A binder for this site has to cover a greasy helical patch while accommodating the charged side chains, most of them acidic, around its rim. The target is UPF0201 protein CVV28_09545 from Methanobacteriales, and the starting design is a 63-residue minibinder that meets it with helices 1 and 4. All structures and binding effects here are model predictions, so experiments might show something different.

Target sequence: MECLVEISSKINLTEDPEKVKKSIHNIFPKGNIQQDADKFFLKGNKDLLNNFKKTLEKREIIAVARLIMDNSLNDNTLTFYISKQTAFVNEINFSEGNSPLGDIQIKIDSSNLEEVLNWLAPIEEFDKF

Starting binder: MSSRRRIYRLMRALYRKLPNERHRRSPEGRRLKRLMQALDNGKDVAISSIVRAVALIERLRRQ

A model of the two together, with the target as the first chain:
């Protein structure tokens, strides 16, 4: 399963950049955060999502996550947002991407997003019988 | 497949996986079914309403 993952968050002038990094690394601990202008970026493959997937399972919010991701599909790109503030305390809260201080954006590109979603937020198929 | 059809299939899968009739007859189960019926009838349903209904069903299954 091949996909390109980009995780990013704006760094507002009023924010401590280290706290913004912590919010990202709490949910996406793998990889090195880069900075370009007023944003932090974390780029990689599906390995960046391993802890995010585990957190969805631990918090038992897989169905909510799948619903939001299904609603966010556009061709070969999936884009969704989680709250920067709750990520700081290791919590996943999905947002609409319009928070005043910005949110953490997750962008996933793949030629087979269905396969990625079935791995990331699995819903057992009811037609197996 | 359209977002609407994907969302409907997700809701149907969740509804059918409810473990017993008590859960289906609960306020949460009936709400999910009503939203599914509205989608099936071509009505506009706010995504936030569907998210809330799905979240409640996820919580209910833990009880």
């Amino acid at each position: 399963m091949e996909c390109l993952v980009e995780i990013s968050s704006k760094i507002n002038l009023t924010e401590d950049p280290e706290k913004v990094k912590k919010s990202i690394h709490n949910i996406f601990p793998k990889g090195n955060i880069q900075q370009d202008a007023d944003k932090f970026f974390l780029k990689g493959n599906k390995d960046l999502l391993n802890n995010f997937k585990k957190t969805l399972e631990k918090r038992e919010i897989i169905a909510v996550a799948r619903l939001i991701m299904d609603n966010s599909l556009n061709d070969n790109t999936l884009t969704f947002y989680i709250s920067k503030q709750t990520a700081f305390v290791n919590e996943i809260n999905f947002s609409e991407g319009n928070s005043p201080l910005g949110d953490i954006q997750i962008k996933i590109d793949s030629s087979n997003l269905e396969e990625v979603l079935n791995w990331l937020a699995p819903i057992e198929e009811f037609d197996k019988f | 497949m359209s977002s609407r059809r994907r969302i409907y299939r997700l809701m149907r899968a969740l509804y059918r996986k409810l473990p017993n009739e008590r859960h289906r007859r609960s306020p949460e189960g009936r709400r999910l079914k009503r939203l599914m019926q509205a989608l099936d009838n071509g009505k506009d349903v706010a995504i936030s309403s569907i998210v809330r209904a799905v979240a409640l069903i996820e919580r209910l299954r833990r009880q």

Each round alters the current lead, initially the starting design, and changes carry forward only where stated. Residues belong to the binder unless marked as the target's.

## Round 1: Arg6Tyr and Ile47Gln

With Arg6Tyr and Ile47Gln, predicted affinity falls sharply. In helix 1, Arg6 forms salt bridges with target Asp70 and Glu114, while Ile47 in helix 4 rests against target Asn71. The variant cannot be placed reliably. Tyrosine gives up the charge and glutamine adds polarity, and either could be responsible.

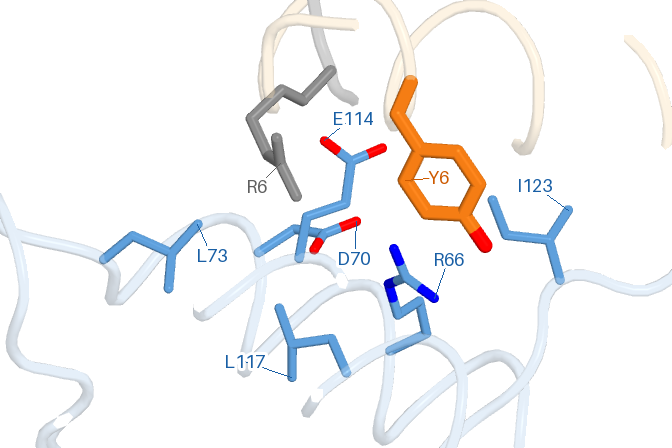
Arg6Tyr near target Arg66, Asp70, Leu73 and Glu114, with the old side chain gray, the new one orange and target residues blue. Throughout, dashed lines are the polar contacts of just the one model drawn; the text goes by what most predictions agree on, which may be fewer bonds.

## Round 2: Leu14Met and Glu58Leu

Modelled binding for the Leu14Met, Glu58Leu variant is far weaker than for the current lead. Leu14 in helix 1 touches target Ala63, and Glu58 in helix 4 hydrogen-bonds to the backbone of target Ile62, Ala63 and Val64. No dependable pose emerges. Leucine cannot make those bonds, a plausible cause, though methionine may contribute.

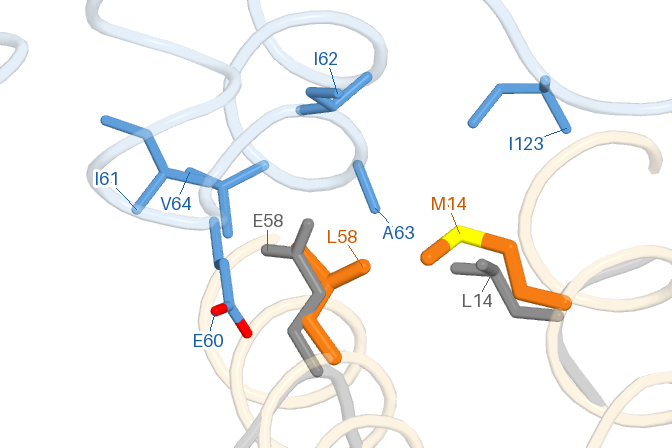
Glu58Leu and Leu14Met, laid onto the earlier design's pose, near target Glu60 to Val64 and Ile123.

## Round 3: Arg9Val and Ala55Trp

Here Arg9Val and Ala55Trp greatly lower predicted binding. Arg9 in helix 1 only grazes target Phe126, as Ala55 in helix 4 does target Val64. The variant's placement is uncertain. Valine may weaken the helix, or tryptophan may crowd the interface.

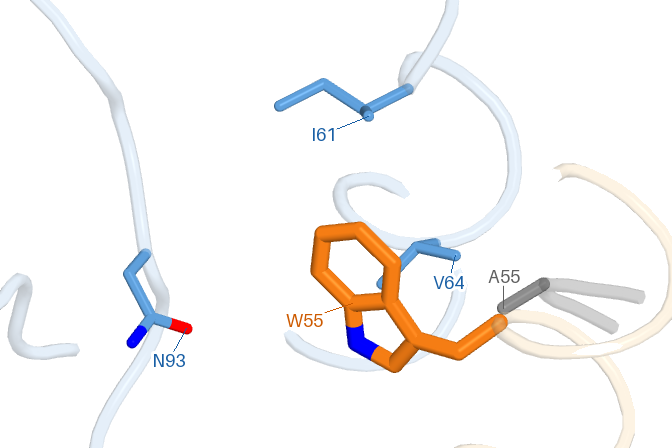
Ala55Trp near target Ile61, Val64 and Asn93.

## Round 4: Arg12Ile and Leu14Trp

Against the current lead, Arg12Ile with Leu14Trp computes as much worse. Arg12 in helix 1 has no stable partner, whereas Leu14 meets target Ala63. With no trustworthy pose, overcrowding by tryptophan is only a guess, and the lost charge could also matter.

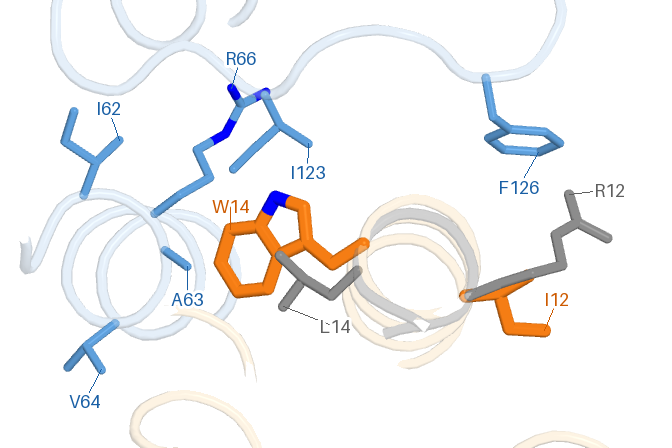
Leu14Trp and Arg12Ile, laid onto the earlier design's pose, near target Ala63, Arg66, Ile123 and Phe126.

## Round 5: Ser3Gly

With Ser3Gly, affinity is expected to drop steeply. Ser3 only brushes target Asp70 and Asn71, yet the variant has no reliable pose. Such light contact hardly explains the loss, but glycine's flexibility may fray the start of helix 1.

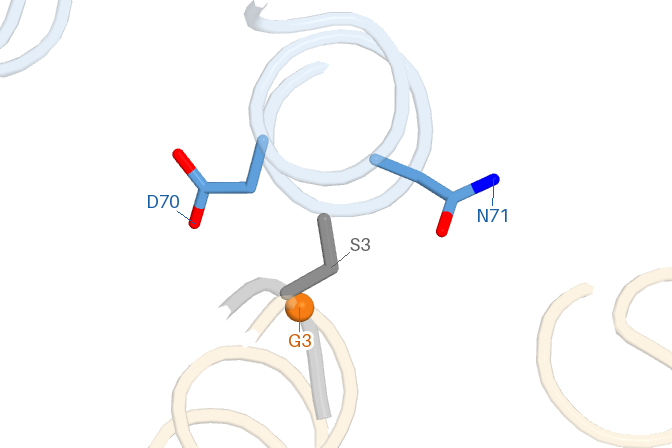
Ser3Gly beside target Asp70 and Asn71.

## Round 6: Glu58Ala

Predicted binding for Glu58Ala is far below the current lead's. Alanine removes the carboxylate that bonds to the backbone of target Ile62 to Val64, and the binder's position becomes uncertain. Since this change stands alone, it suggests that Glu58 is an anchor, probably accepting bonds from exposed amides at a helix start.

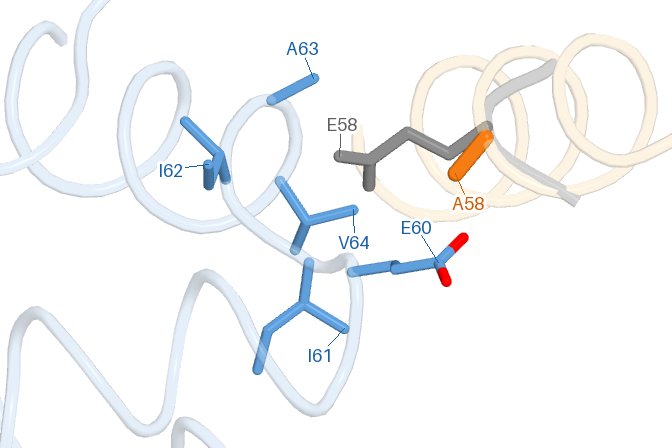
Glu58Ala, laid onto the earlier design's pose, beside target Glu60 to Val64.

## Round 7: Arg16Lys and Arg62Asp

Here Arg16Lys and Arg62Asp lower modelled binding. Arg16 in helix 1 lies against target Phe126 and pairs with target Asp127, while Arg62 in helix 4 pairs with target Glu60. The new pose is unresolved. Lysine keeps its charge, whereas aspartate could repel target Glu60, but the two effects cannot be separated.

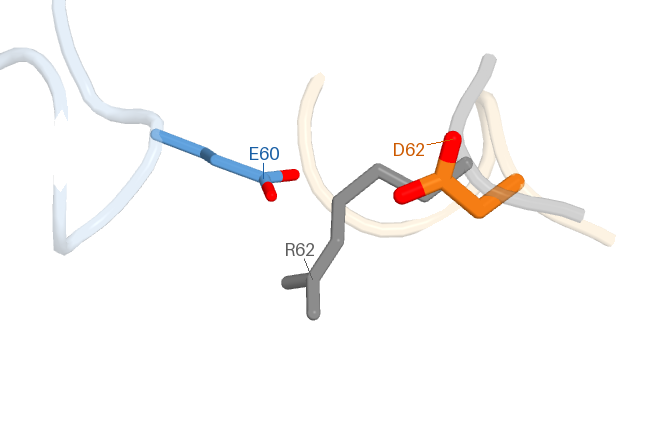
Arg62Asp near target Glu60.

## Round 8: Ile50Met

Compared with the current lead, Ile50Met is predicted to bind far better. Both side chains sit against target Leu67 from helix 4, so the contacts alone do not explain the gain. Methionine, unbranched at its beta carbon, may suit the helix or fit more snugly. The gain comes even though Lys17 loses its salt bridge to target Glu124. This variant becomes the current lead.

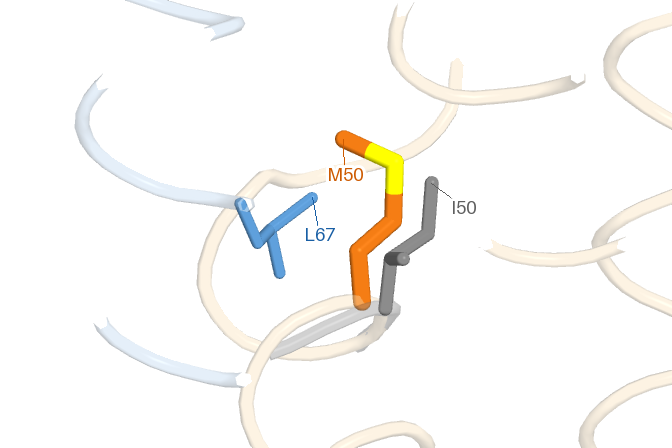
Ile50Met against target Leu67.

## Round 9: Leu10Ala

With Leu10Ala, affinity will probably fall a long way. Leu10 reaches from helix 1 to target Arg66, Leu67 and Ile123. Alanine yields no dependable pose, and likely leaves a hollow in the middle of the interface.

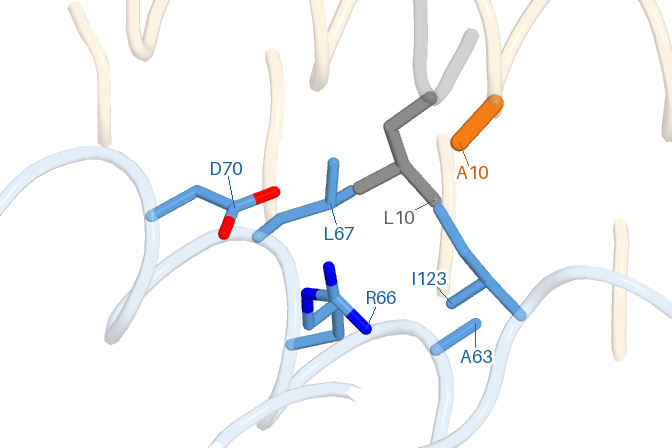
Leu10Ala among target Ala63, Arg66, Leu67, Asp70 and Ile123.

## Round 10: Arg61Leu

Computed binding for Arg61Leu is stronger than for the current lead. Neither side chain makes lasting contact with the target, so the benefit may be indirect, perhaps through less charge repulsion within arginine-rich helix 4. The change is kept.

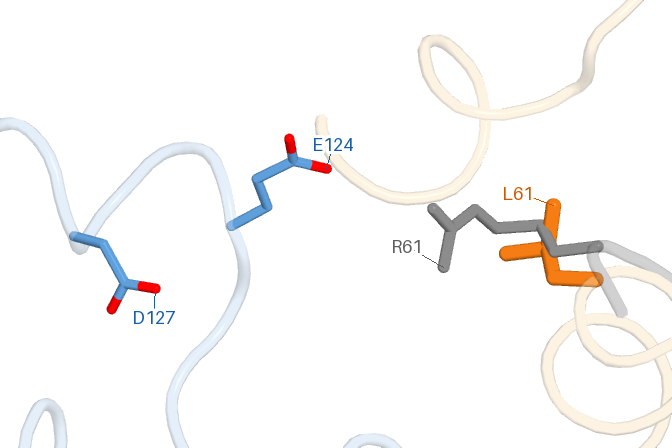
Arg61Leu with target Glu124 and Asp127.

## Round 11: Arg5Glu

Here Arg5Glu sharply lowers predicted binding. Arg5 in helix 1 has no regular target partner, and the variant cannot be placed with confidence, so contacts offer no explanation. Reversing the charge may weaken long-range attraction to the acidic rim.

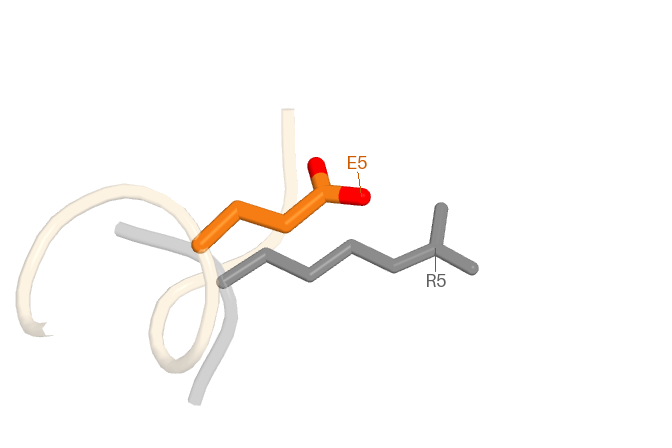
Arg5Glu, with no target residue close enough to be drawn.

## Round 12: Ser3Arg and Met50Leu

Set beside the current lead, Ser3Arg with Met50Leu is predicted to bind better. Ser3, by now hydrogen-bonded to the backbone of target Asp70, gives way to an arginine that lies along target Asn71 and bonds to it. Leu50 keeps methionine's contact with target Leu67. Meanwhile Arg6 moves away from the like charge of target Arg66, trading its salt bridge with target Glu114 for bonds to the backbone of target Asp70 and Leu73. Neither change can be credited alone, and both carry forward.

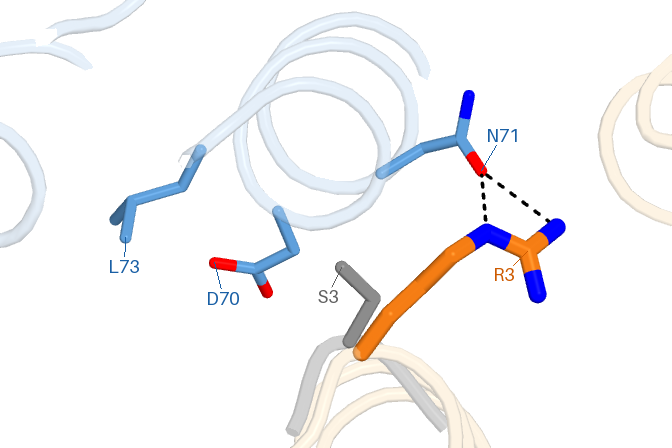
Ser3Arg near target Asp70, Asn71 and Leu73.

## Round 13: Leu14Ile

With Leu14Ile, affinity is expected to decrease. Isoleucine only skims target Ala63, which leucine meets fully, and Arg6 loses its bond to the backbone of target Leu73. New contacts elsewhere, such as Met11 with target Leu67, apparently fail to compensate. The two isomers are equally large, so shape seems to matter.

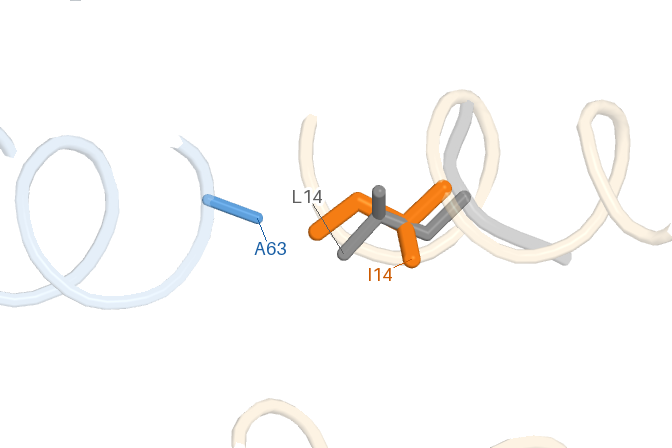
Leu14Ile beside target Ala63.

## Round 14: Leu10Tyr

Modelled binding for Leu10Tyr is much weaker than for the current lead. Tyrosine still touches target Arg66, Leu67 and Ile123, but Arg6 loses its bond to the backbone of target Leu73. Together with the alanine result, this suggests a space suited to leucine, where a bulky polar ring fits poorly.

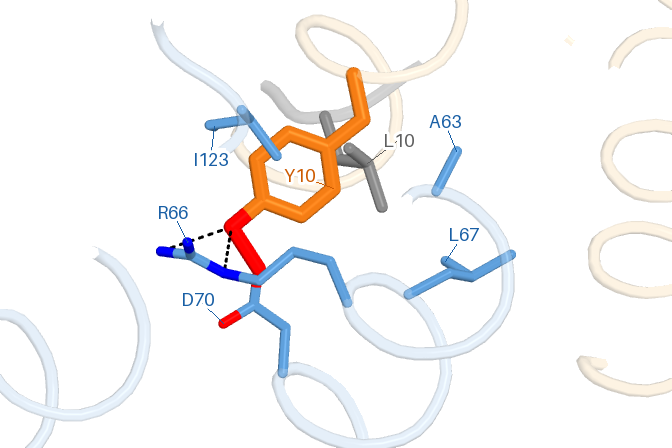
Leu10Tyr among target Ala63, Arg66, Leu67, Asp70 and Ile123.

## Round 15: Arg16Ile and Glu58Pro

Here Arg16Ile and Glu58Pro lower predicted binding. Ile16 loses the salt bridge to target Asp127. Pro58 touches target Glu60 and Phe129 but gives up the bonds to the backbone of target Ile62 to Val64, and may distort helix 4. Leu14 and Ile57 also reach target Phe129, seemingly too little to offset the combined losses.

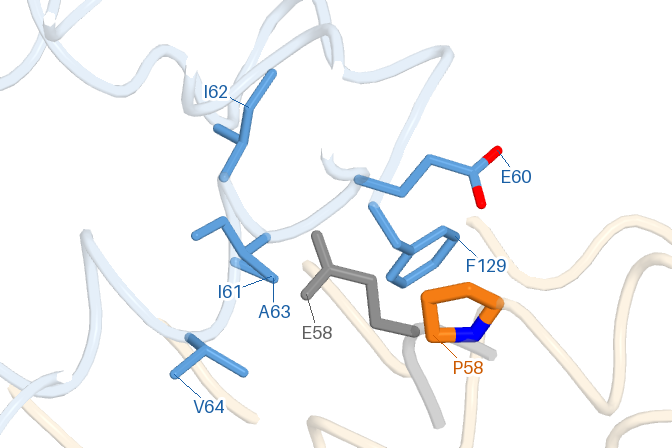
Glu58Pro near target Glu60 to Val64 and Phe129.

## Round 16: Lys17Gly

Relative to the current lead, Lys17Gly computes as about equivalent. Lys17 in helix 1 now only grazes target Glu124, and glycine is similarly marginal beside target Phe126 and Phe129. Elsewhere, Arg6 swaps its backbone bonds for the salt bridge with target Glu114, and Leu14 gains target Phe126, so gains and losses may cancel. The current lead stays.

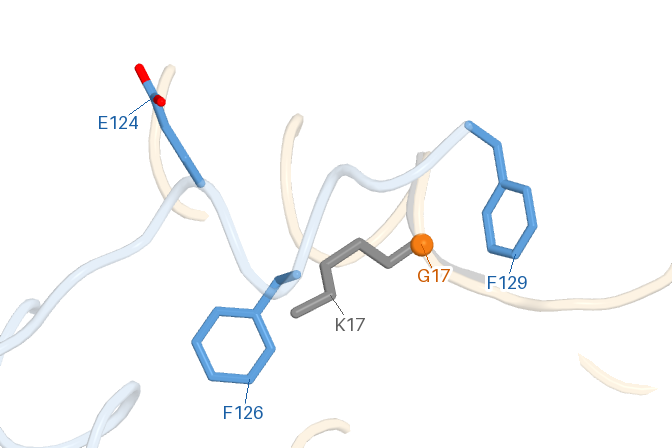
Lys17Gly near target Glu124, Phe126 and Phe129.

## Round 17: Lys17Val

With Lys17Val, affinity will probably decrease. Valine loses the faint contact with target Glu124, and Arg62 loses its bond to the backbone of target Glu60. The glycine variant lost both without a predicted penalty, so valine's branched shape may instead be awkward here.

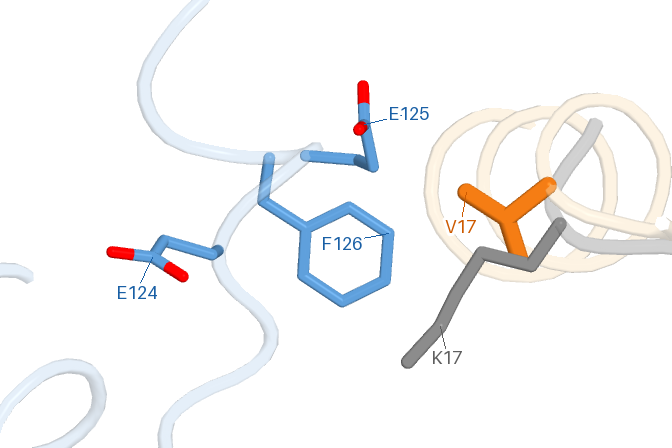
Lys17Val near target Glu124, Glu125 and Phe126.

## Round 18: Arg62Tyr

Predicted binding for Arg62Tyr is about level with the current lead's. Tyrosine still lies against target Glu60 but drops the salt bridge and backbone bond, while Leu10 gains contact with target Phe126. The charge pair therefore appears replaceable. The change is not kept.

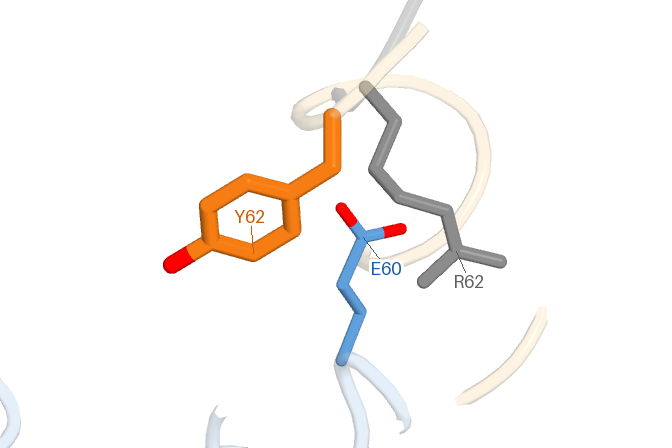
Arg62Tyr beside target Glu60.

## What the predictions favor

The best design comes from round 12. It differs from the start by Ser3Arg, Ile50Leu and Arg61Leu, has a confidently modelled interface, and is predicted to bind far better.

Final binder: MSRRRRIYRLMRALYRKLPNERHRRSPEGRRLKRLMQALDNGKDVAISSLVRAVALIERLLRQ

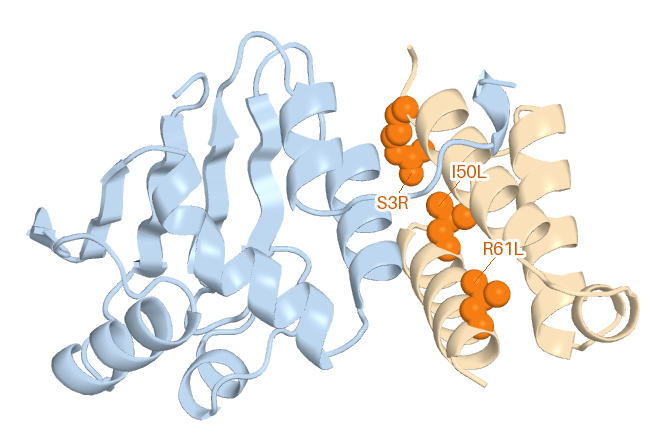
The final complex, with the target pale blue, the binder pale orange and side chains that differ from the start as orange spheres.

The predictions favor an aliphatic center over target Ala63, Val64, Leu67 and Ile123. Leucine does best among the residues tried at positions 10 and 14, and methionine or leucine suits position 50. Ile7, Ile47, Val51 and Val54 complete this surface, though none is tested alone.

At the edges, the models favor Glu58 for the backbone of target Ile62 to Val64. The best design also sets Arg3 against target Asn71, Arg6 against the backbone of target Asp70 and Leu73, and Arg9, Arg12 and Arg16 against target Glu114 or Asp127, although their separate contributions are unknown. Position 61 prefers leucine to arginine, position 62 tolerates tyrosine, and position 17 tolerates glycine.

The predictions argue against removing the carboxylate at 58, shrinking or enlarging Leu10, and placing glycine at 3, glutamate at 5, isoleucine at 14 or valine at 17.